A tryptophan on one helix of the target, a bacterial MaoC-like domain-containing protein, lay at the heart of this site, with a strand of the target running close by. The starting design was a 63-residue minibinder. All structures and outcomes described here came from computation, and none from experiment.

Target sequence: MQAQLKPSSKHVDFDTIMKYAAVTNDYNPIHVDKEFAARSPMGGIIAHGTMSVALIWQALRNTLGLEALNRVHLEIRFVQPVRIDDDVTGGGELRAASSPPVYDVWVRNAKGQTVIAGTAMVKAEGKAV

Starting binder: MKVKEIKAPFTVYDINDNKIEPEDLFSNPKDGVYEIRLSKDGDAFILYDKNDKPIKVIPFDLI

Predicted structure:
Amino acid sequence: MQAQLKPSSKHVDFDTIMKYAAVTNDYNPIHVDKEFAARSPMGGIIAHGTMSVALIWQALRNTLGLEALNRVHLEIRFVQPVRIDDDVTGGGELRAASSPPVYDVWVRNAKGQTVIAGTAMVKAEGKAV
Amino acid sequence: MKVKEIKAPFTVYDINDNKIEPEDLFSNPKDGVYEIRLSKDGDAFILYDKNDKPIKVIPFDLI
């Protein structure tokens, strides 16, 4: 097993957020209304959380290949939001001596702050459970 | 054309360790999301209702 996941990154701007709102049909004002978001506890627009979840799947695919994704059990937690004009990177690291293999996975912003934290357990091919 | 999908179970929690169900993770309750899968190429979410019917495709990479 490769020790580090090959990362996947995305630049998140307001145009990207508006396109994602259209595709998901998720127009929650925290994502699309700058005035509303500025007055909210968030203090500004935040991206949809599933946009960041996709980066973890992309890192897993980049590293383990397409077939292995059927053997992944992903368990993750949102830690903090992604803001406009940020760069986010999904990655992970193989937990030493794990059996079955477990990656500690994350999404981090440009400041190195954690957006998502979790684990990806990878079942061995051909093993019955 | 038949599309082969990746069944990719994942569990999401908020900051307080409360599980977020699929219908809450994609915040349009009228869509009736019950299950989330990946596309056959592992490059999109495919949202399914409780009757195993696809409702929506969400590509990972938007233009």

At the start, binder residues 9 to 13 formed a strand that paired with the target's L74, I76 and F78 through backbone hydrogen bonds. The binder's A8, F10, L38, F45 and F60 gathered around the tryptophan, W57, while its V12, I20 and L25 met the target's F78. Each trial altered the incumbent, the best design up to that point, and was compared with it.

## Trial 1: D14→N

When D14→N was introduced, predicted binding was essentially unchanged, and the incumbent stayed. This binder loop residue only grazed the target's R77 and F78, as either aspartate or asparagine. Its negative charge apparently contributed little at that distance from the arginine.

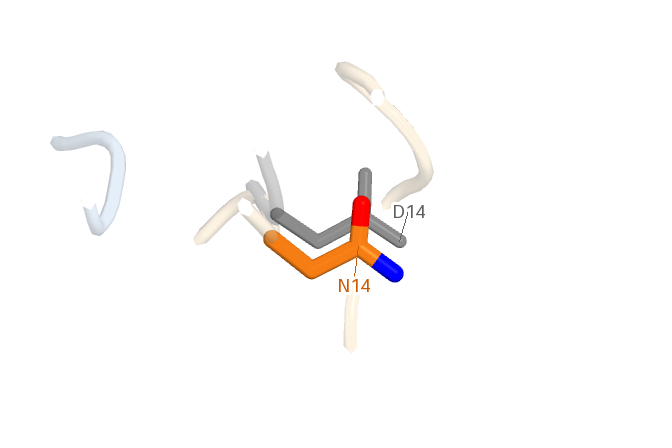
D14→N, with the old side chain in gray and the new in orange; target residues, blue in these close-ups, are too distant to appear here. Throughout, dashed lines are the polar contacts of just the one model drawn; the description keeps to bonds found in a majority of the models.

## Trial 2: T11→M

T11→M amounted to a neutral substitution for predicted binding and was not kept. Methionine preserved the strand's backbone hydrogen bonds to the target's L74 and I76 and added contact with its E75. Nearby, the binder's P9 reached the target's H73, but the binder's Y13 lost its hydrogen bond to E75. These changes may have offset one another.

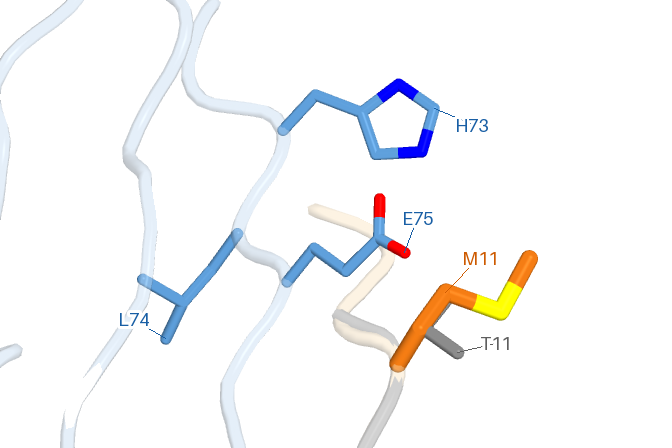
T11→M beside the target's H73, L74 and E75.

## Trial 3: K40→E

With K40→E, the binder's modelled hold on the target was about the same, so lysine remained. Both side chains merely brushed the target's L66 from a binder loop. With no charged partner engaged, reversing the charge seemed to matter little.

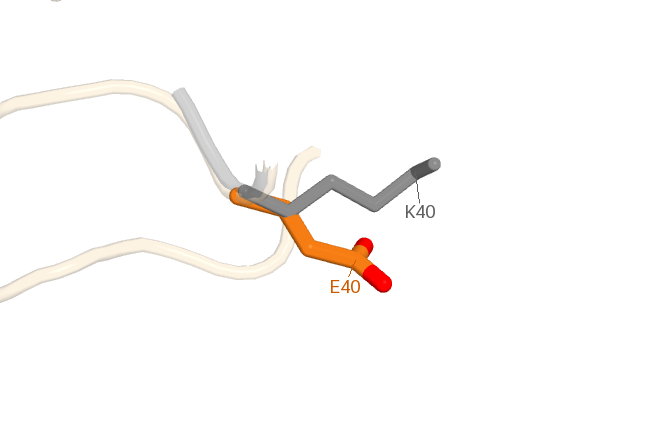
K40→E, with no target residue near enough to be drawn.

## Trial 4: L25→A

When L25→A was made, predicted binding weakened, and the substitution was dropped. From its loop, leucine had rested against the target's T50 and F78, whereas alanine made no lasting contact. The binder's I20 also came away from F78. A methyl group was probably too short to fill this nonpolar patch.

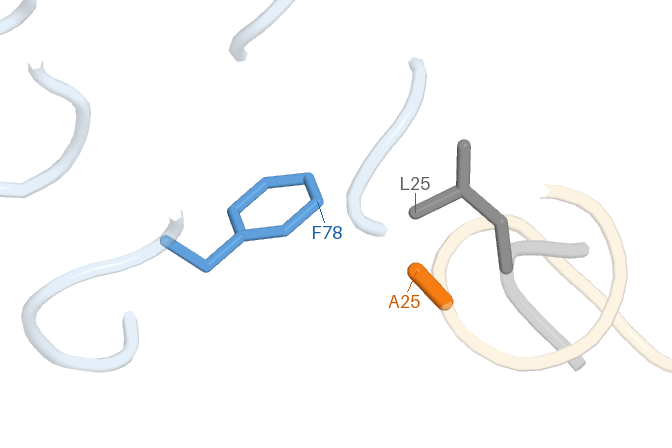
L25→A near the target's F78, with the old binder superposed on the new pose.

## Trial 5: Y13→F

Y13→F counted as neutral for predicted binding, leaving the incumbent in place. Removing the hydroxyl cost this strand residue its hydrogen bond to the target's E75. The ring still lay against E75 and R77, and the backbone still paired with the target's I76 and F78, suggesting that the hydroxyl was dispensable.

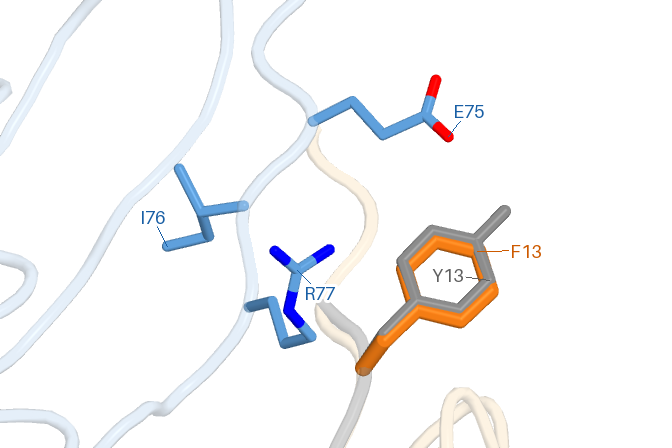
Y13→F alongside the target's E75, I76 and R77.

## Trial 6: L25→N

With L25→N, the predicted hold loosened sharply, and leucine was retained. The complex could not be modelled reliably, so there were no new contacts to read. Asparagine is close to leucine in size, but its amide is costly to bury without hydrogen-bond partners. Together with the alanine result, this suggested that the patch at the target's T50 and F78 needed both bulk and nonpolar character.

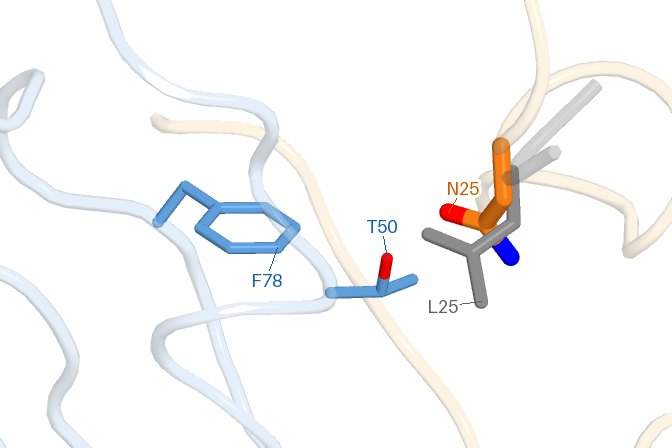
L25→N with the target's T50 and F78.

## Trial 7: D41→W

When D41→W went into the incumbent, computed binding hardly moved, and it was not adopted. This loop position bonded to the target's R61 through its backbone, which tryptophan did equally well. The large ring found no firm contact of its own.

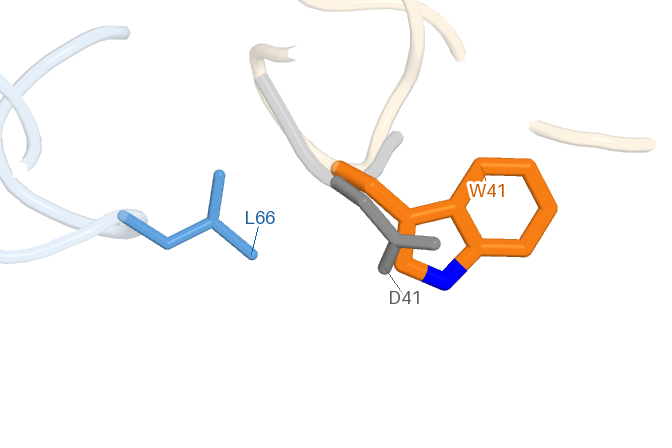
D41→W near the target's L66.

## Trial 8: F10→P/F45→H

F10→P/F45→H was a neutral pair for predicted binding and was not carried forward. On the binder's first strand, proline kept contact with the target's L74 but lost W57. On its third strand, histidine kept the target's V53 but gave up T50, A54 and W57. The binder's P9 also lost its backbone bond to L74. The contacts did not explain why so much loss was tolerated.

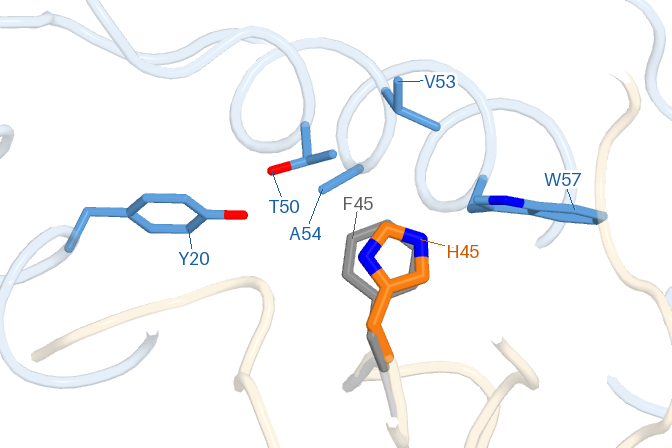
F45→H, one substitution of the pair, among the target's Y20, T50, V53, A54 and W57.

## Trial 9: P9→S/T11→I

With P9→S/T11→I, the modelled hold tightened, and this design became the incumbent. Serine added a hydrogen bond and close contact with the target's H73. Isoleucine, whose branched shape suits a strand, settled against H73 and the target's E75. Both positions kept their backbone pairing, although the binder's Y13 let go of E75. Better coverage of the target strand plausibly helped, but neither substitution was tested alone.

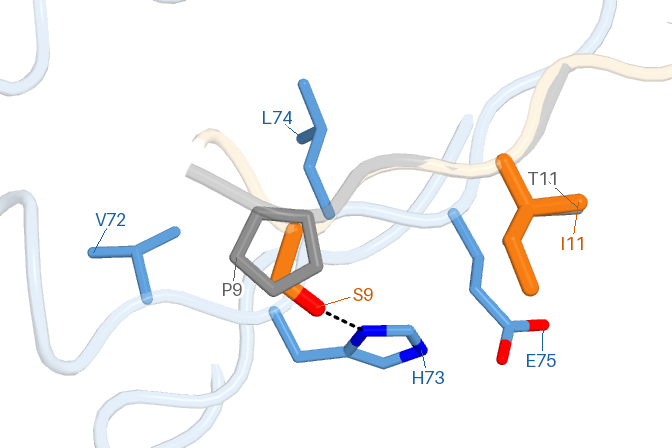
P9→S/T11→I along the target's V72, H73, L74 and E75.

## Trial 10: P29→M

When P29→M was added, predicted binding improved, giving a new incumbent. Proline had made no persistent contact from this loop, whereas methionine reached the target's T24. The binder's F26 joined it there as K56 withdrew, and the binder's N28 gained contact and a backbone hydrogen bond with the target's N25. The longer side chain, a freer backbone, or both may have seated the loop better.

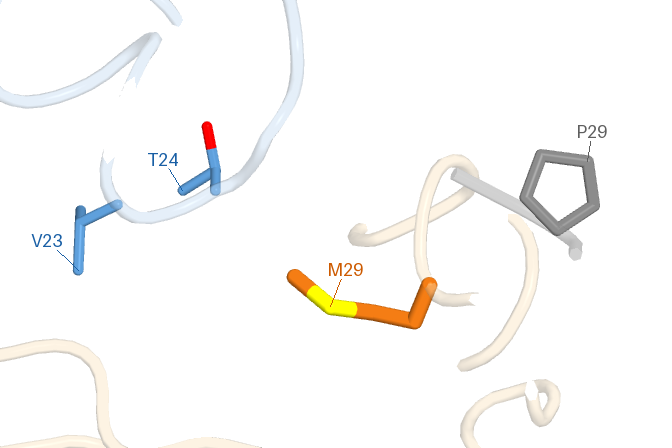
P29→M near the target's V23 and T24, with the old binder superposed on the new pose.

## Trial 11: F45→L/K56→T

F45→L/K56→T was a large downgrade to predicted binding and was discarded. Phenylalanine had covered the target's V53, A54 and W57, while leucine only skimmed W57. On the binder's fourth strand, threonine scarcely reached the target's V23, which lysine had leaned against. Thinner packing over the target helices was a possible cause. However, histidine at 45 had been tolerated in another pair, and the loss could not be assigned to either position.

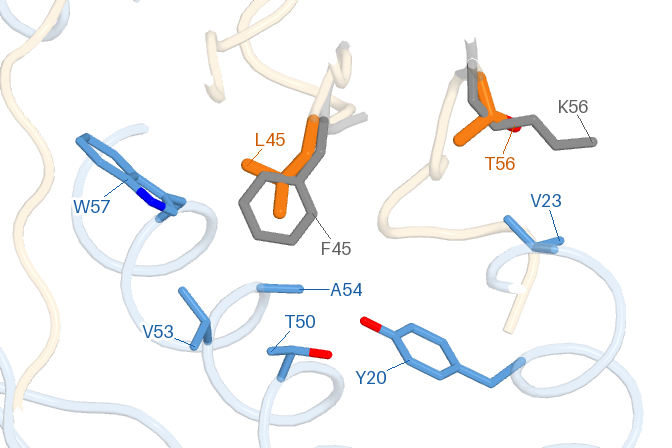
F45→L/K56→T facing the target's Y20, V23, T50, V53, A54 and W57.

## Trial 12: F10→L/P59→E

With F10→L/P59→E, the computed hold became far looser, and the incumbent stood. No trustworthy arrangement of the complex emerged. F10 had bridged the target's W57 and L74, while P59, on the fourth strand, had only grazed its V23. Leucine may have fitted poorly, or glutamate may have disturbed the strand, but the pair left this unresolved.

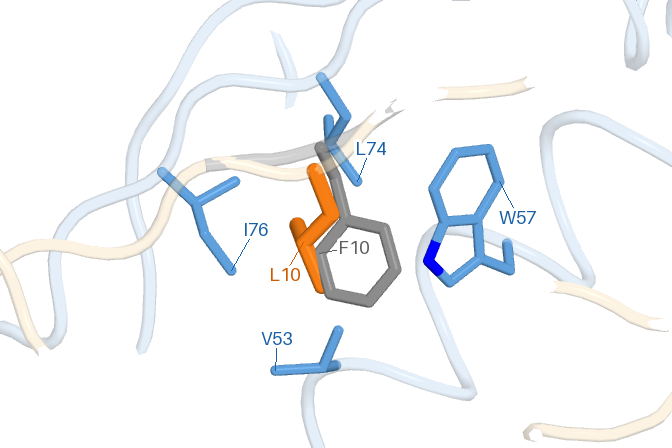
F10→L, one substitution of the pair, with the target's V53, W57, L74 and I76.

## Trial 13: F10→M

When F10→M was introduced alone, predicted binding improved, and methionine was carried forward. It kept contact with the target's W57 and L74 and also reached V53. A flexible, unbranched chain may have fitted between helix and strand better than a rigid ring. The preceding binder loop shifted too: K7 and A8 formed backbone hydrogen bonds with the target's N70, and I6 left the target's L66, L69 and N70 for R71.

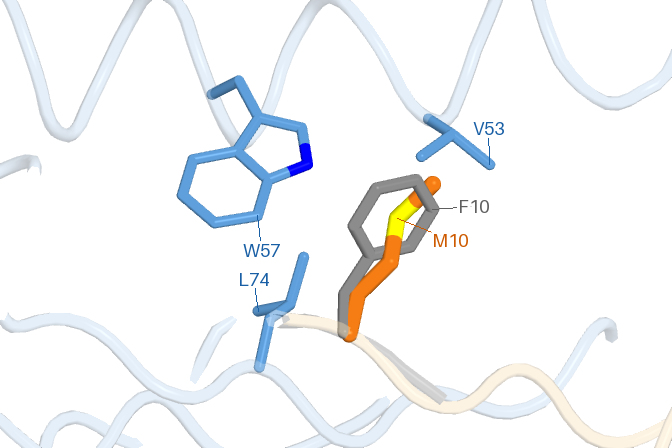
F10→M among the target's V53, W57 and L74.

## Trial 14: V12→M

V12→M was a downgrade to modelled binding, so valine stayed. Both residues touched the target's I76 and F78 from the paired strand. With methionine, however, the binder's L25 lost F78 and its K7 lost the backbone bond to the target's N70. The longer chain may have crowded a space that compact valine already filled.

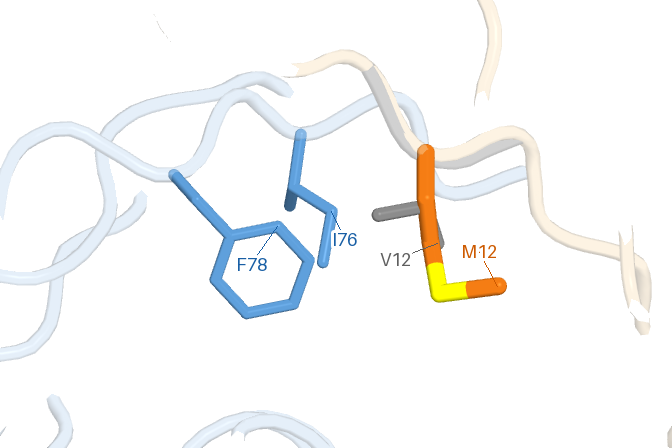
V12→M against the target's I76 and F78.

## Trial 15: I20→L

With I20→L, the predicted hold was effectively unchanged, and isoleucine remained. Either isomer met the target's F78 from this loop, so the exact branching seemed unimportant. Contacts at binder positions 6 to 8 rearranged without a net effect.

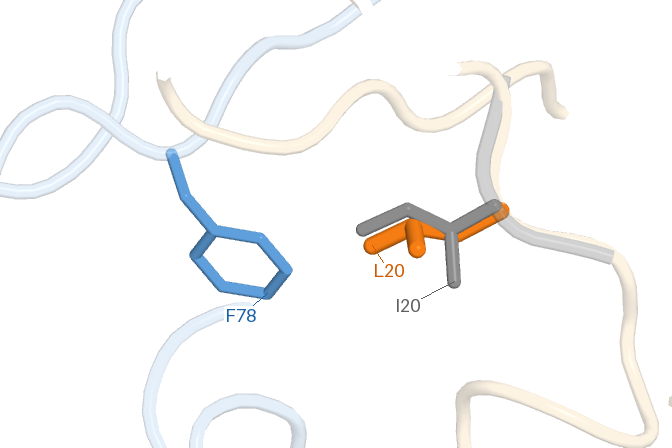
I20→L beside the target's F78.

## Trial 16: L38→M

When L38→M was made, predicted binding weakened greatly, and the incumbent was kept. From the binder's second strand, leucine had touched both W57 and L69 of the target, while methionine kept only W57. Backbone bonds from the binder's K7 and N28 to the target also disappeared. Leucine's branched tip may have braced this region, though the contacts only partly explained so large a drop.

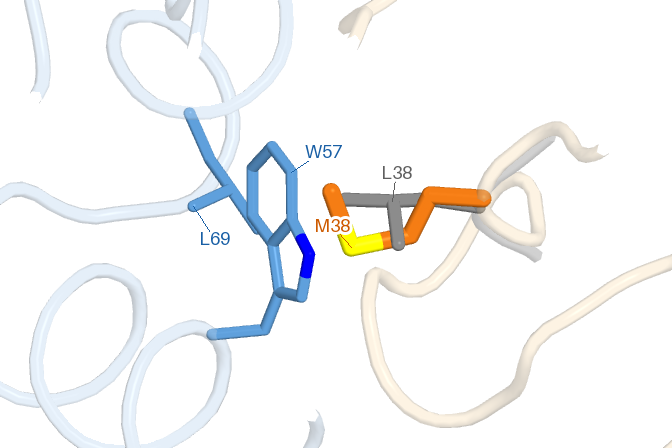
L38→M near the target's W57 and L69.

## Trial 17: A8→I

A8→I was an upgrade to predicted binding and entered the incumbent. Like alanine, isoleucine met the target's W57 from the loop before the first strand, probably covering more of the ring. Binder positions 7 and 8 lost their backbone bonds to the target's N70, and S9 lost one to V72. Meanwhile the binder's I6 returned to the target's L69 and N70. Better nonpolar packing apparently outweighed the lost bonds.

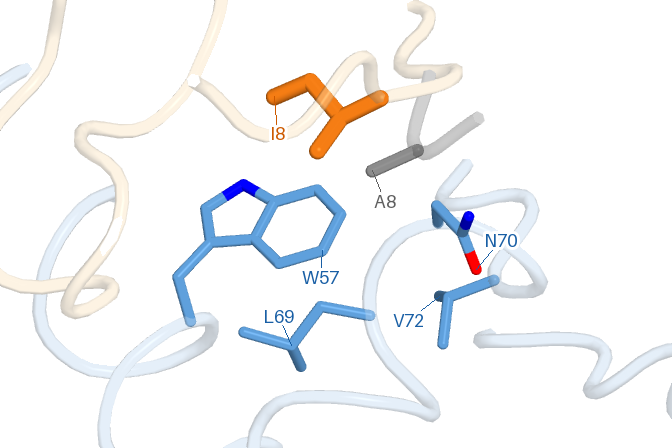
A8→I with the target's W57, L69, N70 and V72.

## Trial 18: I15→F

With I15→F, the modelled hold stayed about level, and the substitution was not kept. Isoleucine had made a backbone hydrogen bond with the target's F78 from a binder loop. Phenylalanine lost that bond but lay against the target's F78, V79 and Q80, seemingly an even exchange.

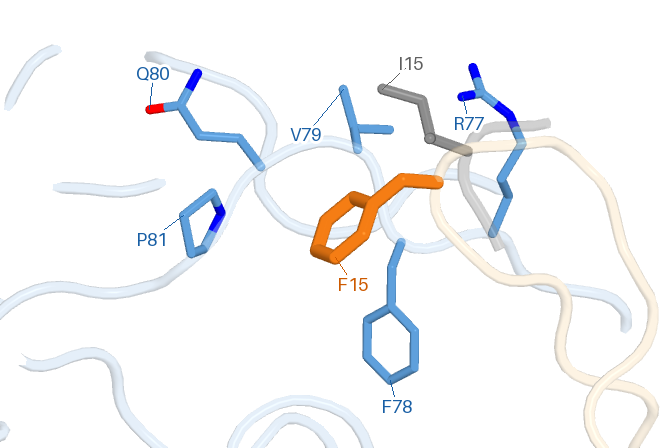
I15→F beside the target's R77, F78, V79, Q80 and P81.

## The final design

The best design overall came from trial 17 and carried A8→I/P9→S/F10→M/T11→I/P29→M. It was predicted to bind far better than the start, with a confidently modelled interface.

Final binder: MKVKEIKISMIVYDINDNKIEPEDLFSNMKDGVYEIRLSKDGDAFILYDKNDKPIKVIPFDLI

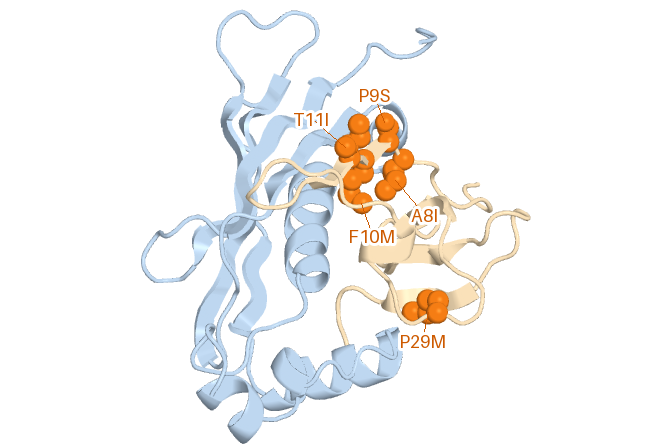
The final complex, with the target in pale blue, the binder in pale orange and the side chains that differ from the start as orange spheres.

## What this target wanted

The predictions favored a binder strand paired with the target's L74, I76 and F78, flanked by well-fitted nonpolar side chains. Around the target's W57, they favored isoleucine at binder position 8, flexible methionine at 10 and leucine at 38. F45 completed that cluster, though its individual importance was never isolated. Around the target's F78, they favored compact valine at 12, isoleucine or leucine at 20, and nonpolar leucine at 25. Serine at 9 and isoleucine at 11 were favored together over the target's H73 and E75, as was methionine at 29 against its T24.

The predictions argued against a small or polar residue at binder position 25, methionine at 12 or 38, and the pairs F45→L/K56→T and F10→L/P59→E. The substitutions tried at loop positions 14, 15, 40 and 41 made little difference, as did removing the Y13 hydroxyl. Overall, modelled binding seemed to depend more on the fit of each nonpolar side chain than on added bulk or peripheral charge.